# Reading a nanobody interface with a SpoVG family protein

The target is a SpoVG family protein from Acidobacteriota.

Target sequence: MQTTTQGDTLIVKISPNDAGNPPGKLADAELHFAEGPLSGLKMIGFAIWERRGGGGRNVTFPARQYSVNGERRSFALLRPIVDTNAQERVRDLILQAYAVHEAAL

Starting nanobody, numbered sequentially along the chain: EVQLVESGGGLVQAGGSLRLSCAASGFTVSKYLMGWYRQAPGKQRVVVAGILSVGVTLYPDSVKGRFTISRDNAKNTVYLQMNSLKPEDTAVYYCAKGNKDFTTFLHWGQGTQVTVSS

Modelled complex:
């Protein structure tokens, strides 16, 4: 039986929105995969936003856009199979990474 | 009540190693963002390592490759392994617990002194 790895299996890369455009975006984020069948790949398109009125922060997921009867729709590319809370865990992961990034400045 | 108790600091020569420990009580370390800060005299407290609730670790460039954060969930303890120490690493090191919303660190321990002599 092989020893369980002690390295990171998933890396969160934070790219701050230093230009301030669009307003309210704190950073872009990426998930880099270090192990398993996705090793060497990354998922791009996450963003971290400041909520108005001091309501905290939010994470937007990469999404596909489409049209239904002329109306634009979008849905996230990273979706739960069964556990409806699975996206929340990814959101929490990205928020934690951003908190560490800020605390390092 | 949340308590964090740091230990393992001391005097070490440049190039040496130390391992810091943070014994936590009042909460489960694996459920929160945990981190290590340091504060050198006259400077602001800054983070040098973070471990996310899912176990992902993050480091600023100044210590990357030299410092490693880890945890032992059975002992409810967080560690900082510091290798290749430099005089500029001299500081008081604090263990920190993140908030429930994962946006900042809320609680710190009393700190442990690390002194690196040239």
């Amino acid at each position: 039986m092989q020893t369980t790895t002690q390295g990171d299996t998933l890396i969160v890369k934070i790219s701050p929105n230093d230009a301030g455009n669009p307003p309210g975006k704190l950073a872009d984020a990426e998930l880099h995969f270090a192990e398993g069948p996705l090793s060497g790949l990354k998922m791009i398109g996450f963003a971290i936003w400041e909520r108005r009125g001091g309501g905290g922060r939010n994470v937007t997921f990469p999404a596909r856009q489409y049209s239904v009867n002329g109306e634009r729709r979008s849905f996230a590319l990273l979706r739960p199979i069964v556990d409806t809370n699975a996206q929340e865990r990814v959101r929490d992961l990205i928020l934690q990474a951003y908190a560490v990034h800020e605390a390092a400045l | 009540e949340v308590q964090l108790v740091e230990s393992g600091g001391g005097l070490v020569q440049a190039g040496g190693s130390l391992r810091l420990s943070c014994a936590a009580s009042g909460f489960t370390v694996s459920k929160y963002l945990m981190g290590w800060y340091r504060q050198a005299p006259g400077k602001q407290r800054v983070v040098v390592a973070g471990i996310l609730s899912v176990g992902v670790t993050l480091y600023p460039d100044s210590v990357k490759g030299r410092f490693t954060i880890s945890r032992d969930n059975a002992k409810n303890t967080v560690y900082l392994q510091m290798n290749s120490l430099k005089p500029e690493d001299t500081a008081v090191y604090y263990c920190a617990k993140g908030n429930k919303d994962f946006t900042t660190f809320l609680h710190w321990g009393q700190g442990t002194q690390v002194t690196v002599s040239s």

All structures and binding outcomes described here are computed, and none is measured.

## CDR2 and a CDR3 aromatic

Q: What does L52H, in the binder's CDR2, do to the starting design?

A: The predicted effect is negative. Histidine is more polar than leucine, but neither design has a reliable placement on the target, so contacts cannot explain the difference. The start remains the baseline.

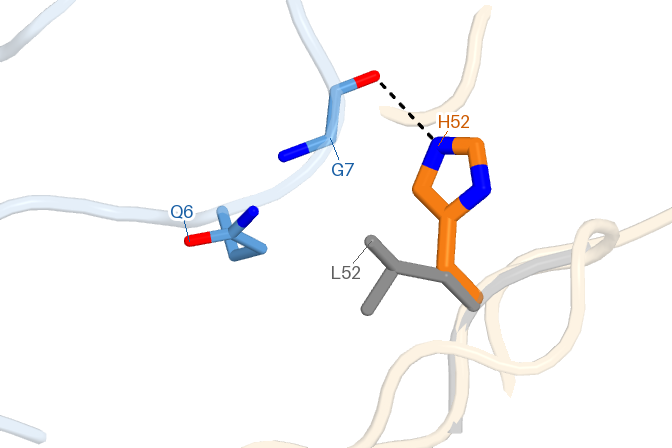
L52H near target Q6 and G7, with the old binder laid onto the new pose, the old side chain gray, the new one orange and target residues blue. These views use one predicted model apiece and draw its polar contacts as dashes; some don't hold up in repeat predictions, and the text doesn't count them.

Q: How does the binder fare with L58F/F102Y, in CDR2 and CDR3?

A: This candidate is inferior by the score. One mutation adds a ring and the other a hydroxyl, yet the binding geometry stays uncertain, and neither can be blamed separately.

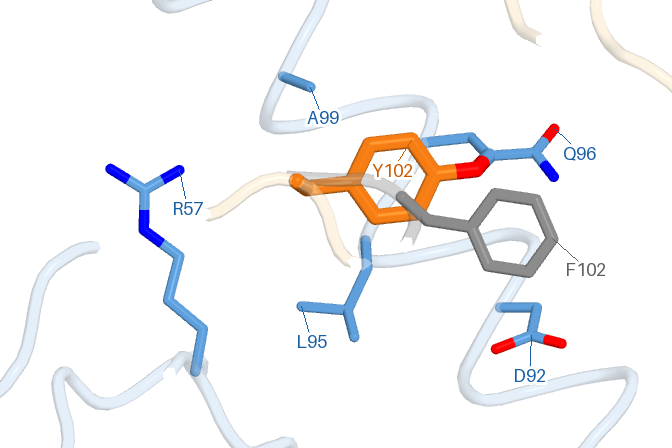
F102Y with target R57, D92, L95, Q96 and A99.

Q: What about L58W/Y59T, at neighboring CDR2 positions?

A: The pair is predicted to stabilize the complex greatly, and it becomes the baseline. The binder now takes a well-defined position, with its W58 against target T3, V100 and A104, while its T59 makes no lasting contact. The broad indole plausibly bridges the target's N-terminal loop and helix, although this comparison cannot divide the credit between the mutations.

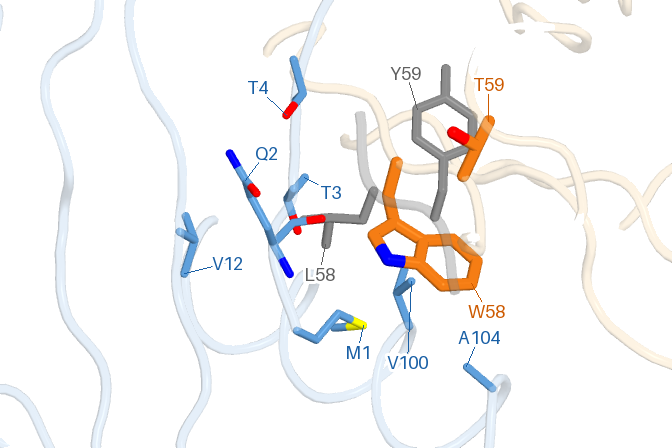
L58W/Y59T with target residues including T3, T4, V100 and A104.

Q: What follows from V56F, which puts an aromatic ring elsewhere in CDR2?

A: It is predicted to strengthen binding and is carried forward. Valine touches only target T5, whereas phenylalanine also reaches Q6, G7, L10, V12 and L93. Nearby, binder L52 picks up target T5, and binder W58 lets go of target T3. Burying more nonpolar surface may contribute, but so may replacing a β-branched residue that influences the loop's shape.

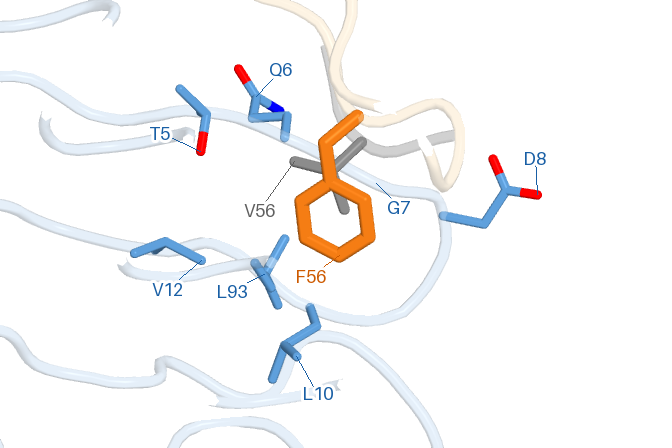
V56F among target T5, Q6, G7, L10, V12 and L93.

## CDR1 and CDR2 along the target's helix and N-terminal loop

Q: What happens when L33G removes a side chain from CDR1?

A: The mutation is predicted to be severely damaging. In the baseline, binder L33 rests against Q96 and V100, a turn apart on the target helix. With glycine, the complex has no dependable arrangement. Lost packing and a more flexible loop are both reasonable explanations.

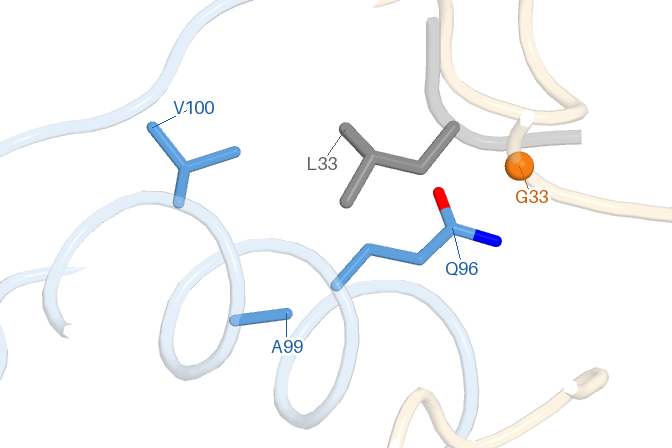
L33G beside target Q96, A99 and V100.

Q: How does the complex respond to T57R, which adds a positive charge to CDR2?

A: Arginine is predicted to be tolerated, with essentially no change, and the baseline keeps threonine. Both residues form a main-chain hydrogen bond with the main chain of target Q6. That bond uses no side-chain atoms, which probably explains why such different residues serve equally.

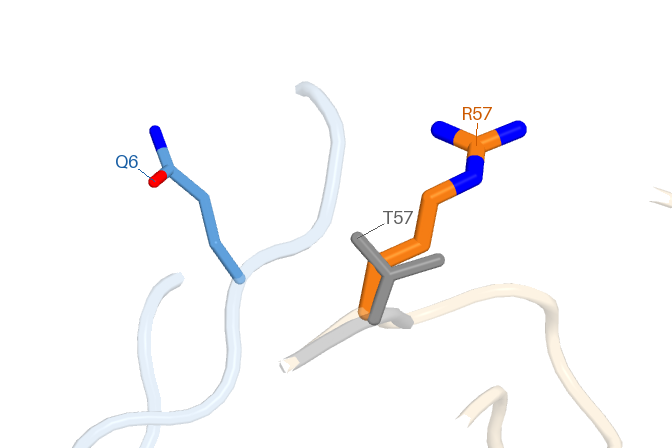
T57R next to target Q6.

Q: Where does L52T, a smaller and more polar residue in CDR2, leave the design?

A: It is far inferior by the score. Binder L52 lies against target T5, Q96 and A97, while the threonine candidate cannot be placed with confidence. Leucine likely fills a space between the target's loop and helix that threonine is too short to occupy, and burying a hydroxyl there could add a further cost.

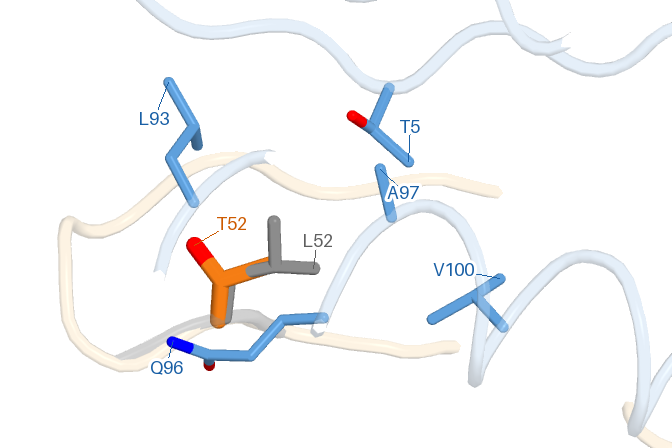
L52T laid onto the baseline pose, with target T5, L93, Q96, A97 and V100.

Q: What comes of L33F/K100Y, placing aromatics in CDR1 and CDR3?

A: Together they are predicted to destabilize the complex greatly, and no clear binding mode remains. Binder K100 has no persistent target contact in the baseline, whereas binder L33 meets target Q96 and V100. A ring at position 33 might crowd the helix, but an effect of the tyrosine cannot be excluded.

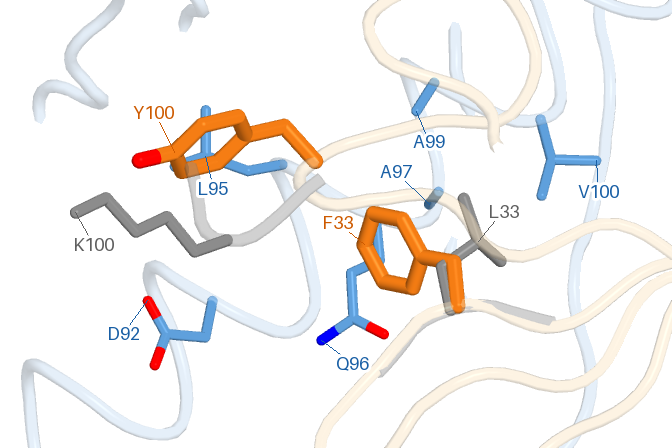
L33F/K100Y laid onto the baseline pose, with target residues including D92, Q96 and V100.

## CDR3 and the target's strand arginine

Q: What is the effect of T103D, which brings a negative charge into CDR3?

A: The predicted effect is strongly negative. Binder T103 packs against target R57 and hydrogen-bonds to it through the backbone. Aspartate beside arginine suggests a salt bridge, yet this candidate has no trustworthy pose. A carboxylate is costly to strip of water, and the geometry here may not repay that cost.

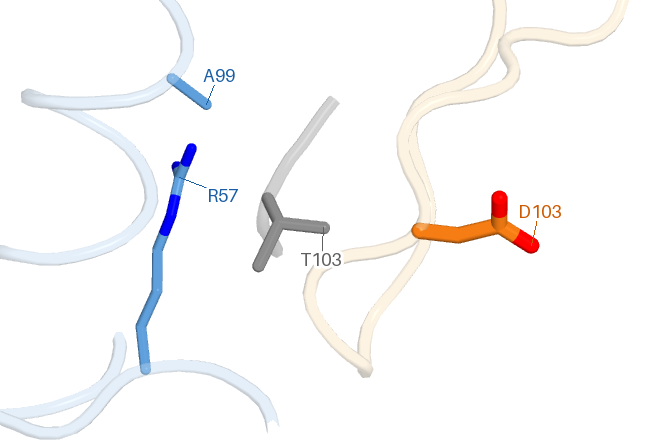
T103D laid onto the baseline pose, near target R57 and A99.

Q: And T103L, a nonpolar residue at the same position?

A: Leucine is predicted to weaken binding sharply. The defined contact with target R57 gives way to an uncertain placement. Since charged and nonpolar replacements both fare badly, threonine's compact, β-branched shape or its hydroxyl may be what suits this spot.

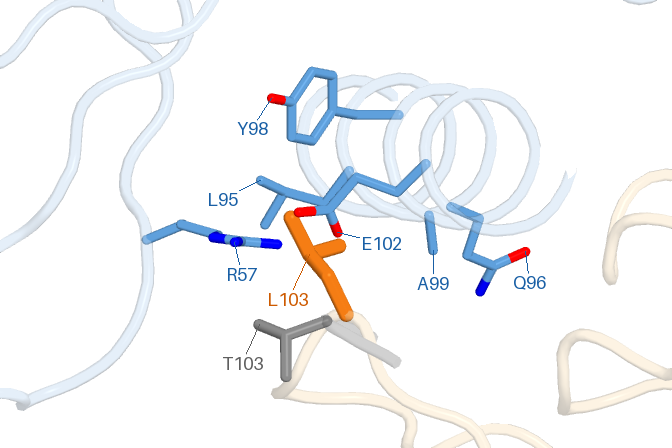
T103L with target R57, L95, Q96, Y98, A99 and E102.

Q: How does T103A/F105H, also within CDR3, compare with the baseline?

A: By the score it is much inferior, and its docking is unresolved. Alanine trims the side chain that meets target R57, and histidine puts a more polar ring where binder F105 covers target A103. Either mutation, or both, could be responsible.

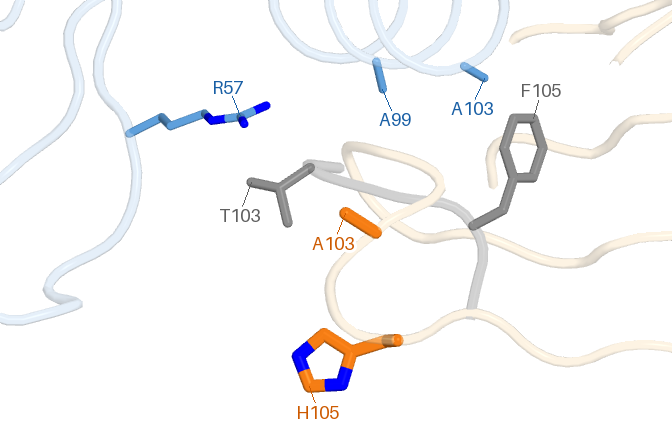
T103A/F105H laid onto the baseline pose, with target R57, A99 and A103.

## The face of the target helix

Q: What does W58M do by exchanging the CDR2 indole for a flexible chain?

A: It is predicted to destabilize the complex. Tryptophan contacts target T5, V100 and A104, while methionine contacts T3, T4, T5, A97 and V100.

Other contacts shift too. Binder Y37 and P60 meet target A103 and A104 respectively, and binder V47 gains a backbone hydrogen bond with target A103. Meanwhile, binder L52 loses target T5 and binder F56 loses target V12. The new contacts apparently do not make up for a broad, rigid ring.

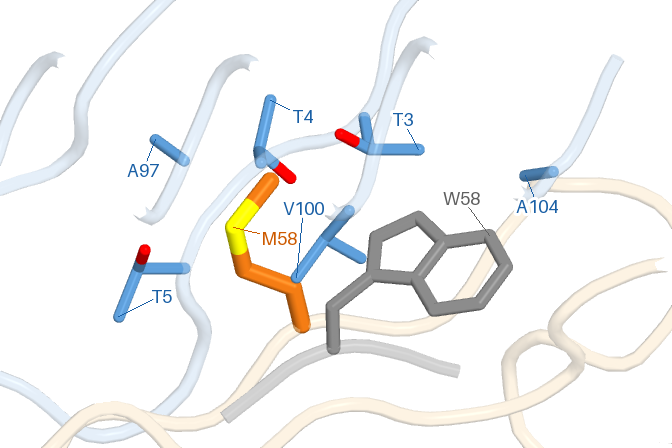
W58M among target T3, T4, T5, A97, V100 and A104.

Q: What does the extra methyl group of S53T do in CDR2?

A: The predicted effect is neutral, so serine stays. Both residues hydrogen-bond to target Q96 through backbone and side chain. Threonine also packs against that glutamine, but binder L33 stops doing so, and the gain and loss may cancel.

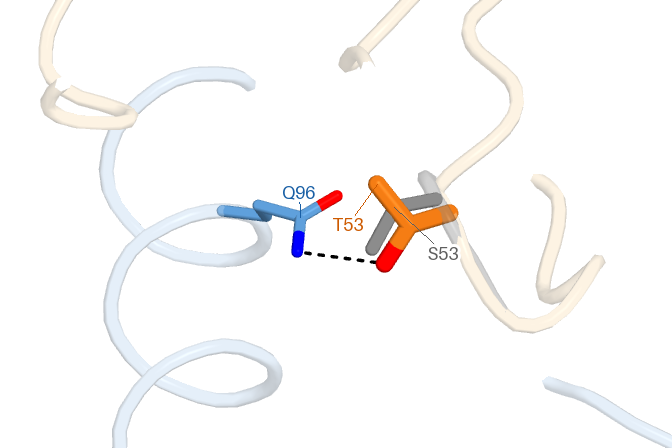
S53T beside target Q96.

Q: What happens when W58L restores the starting residue at this CDR2 position?

A: Binding is predicted to weaken greatly. Leucine keeps target V100 but trades T5 and A104 for T3 and A97. Binder Y37 and V47 engage target A103 as they do with methionine, and binder L52 reaches target L93, while binder F56 loses target Q6 and V12.

This candidate isolates position 58 and shows that tryptophan matters in this baseline. Neither aliphatic replacement reaches target A104, which suggests that the indole's span helps set how the binder sits.

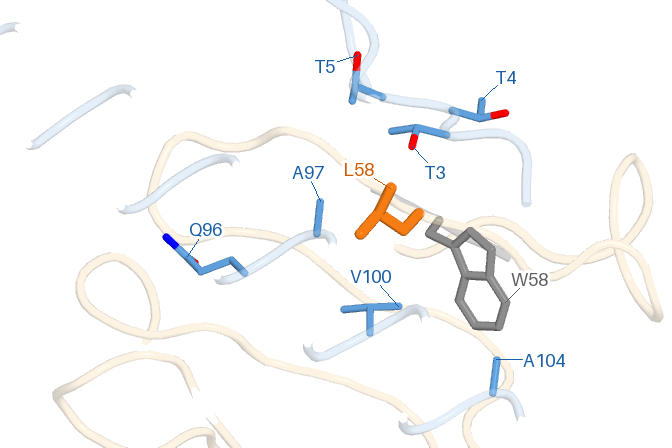
W58L with target residues including T3, T5, A97, V100 and A104.

Q: How do L33K/T104H, in CDR1 and CDR3, affect the complex?

A: The pair is predicted to be highly damaging, leaving no settled pose. Lysine brings a charge to where binder L33 lies on target Q96 and V100, whereas binder T104 only grazes target A99. Position 33 is the likelier cause given the glycine result, but these mutations are not tested apart.

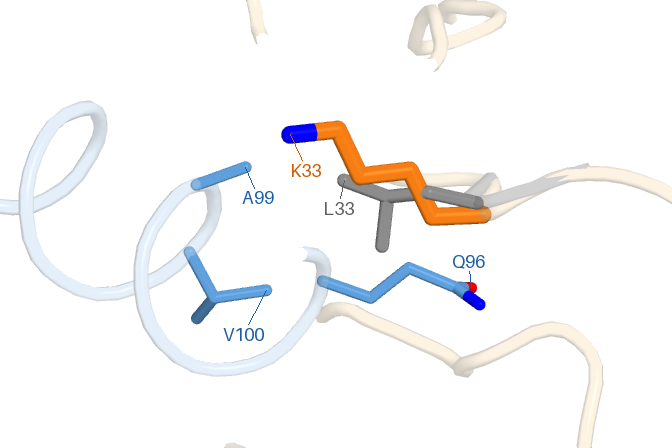
L33K laid onto the baseline pose, facing target Q96, A99 and V100.

## The CDR2 turn and its neighbors

Q: What does F56P do by replacing the aromatic ring in CDR2 with proline?

A: The predicted effect is positive, and proline enters the baseline. It touches only target T5, giving up Q6, G7, L10, V12 and L93. However, binder L52 and V54 now both pack against target L93. Binder W58 moves from target T5 to T3, and binder T103 loses its backbone hydrogen bond to target R57.

Proline restricts the backbone and may hold CDR2 in a shape that lets its neighbors pack. With phenylalanine ahead of valine and proline ahead of both, side-chain size alone cannot explain this position.

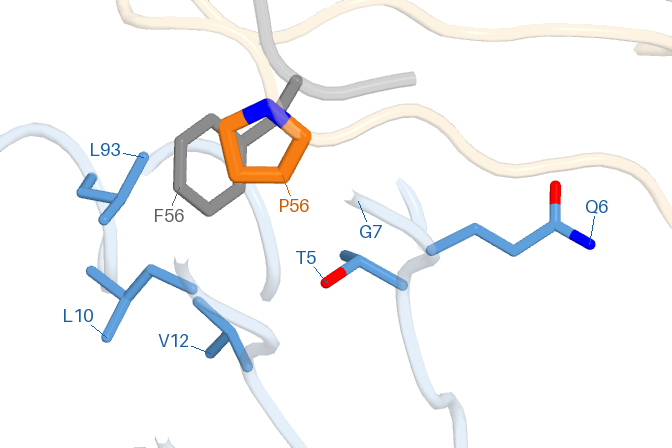
F56P with target T5, Q6, G7, L10, V12 and L93.

Q: With proline in place, what is the result of L52T/F102G, in CDR2 and CDR3?

A: This candidate is predicted to destabilize the complex severely. In the baseline, binder L52 covers target L93, Q96 and A97, and binder F102 lies against target D92 and Q96. Shrinking both leaves no convincing pose, probably through lost packing along the helix. L52T is already very damaging alone in the earlier baseline, so the share due to F102G is unknown.

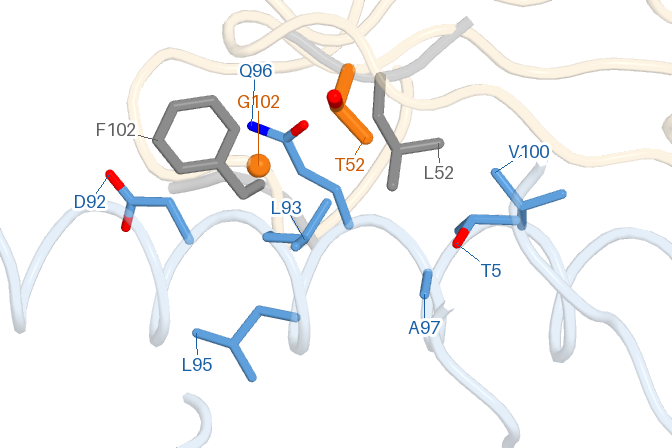
L52T/F102G with target residues including D92, L93, Q96 and A97.

## The whole interface

The best design overall carries V56P/L58W/Y59T relative to the start. It is far superior to the start by the score, and its interface is predicted with confidence.

Final sequence: EVQLVESGGGLVQAGGSLRLSCAASGFTVSKYLMGWYRQAPGKQRVVVAGILSVGPTWTPDSVKGRFTISRDNAKNTVYLQMNSLKPEDTAVYYCAKGNKDFTTFLHWGQGTQVTVSS

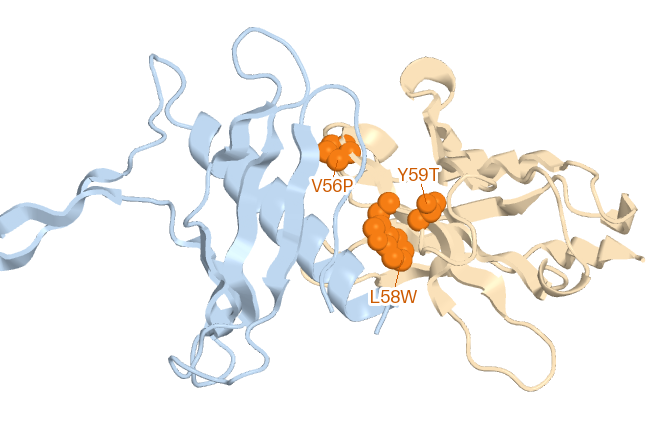
The final complex, with the target pale blue, the binder pale orange and the side chains that differ from the start as orange spheres.

The predictions favor a binder that covers the target helix from D92 to A104 with fitted, mostly nonpolar side chains while also holding the N-terminal loop. The clearest preferences on the binder are a broad tryptophan at 58, leucines at 33 and 52, and threonine at 103 against target R57. Binder V47, V54, F102 and F105 add helix packing, although their individual contributions are not isolated.

At binder position 53, serine and threonine both keep the hydrogen bonds to target Q96. Position 57 bonds through its backbone and accepts threonine or arginine, while position 56 does best with proline, possibly for loop shape.

The predictions disfavor removing the side chain at binder position 33, making 52 polar, replacing the indole at 58 with an aliphatic chain, and putting aspartate or leucine at 103. They appear to reward a close fit to the helix more than extra contacts or an opposite charge placed near a charged residue.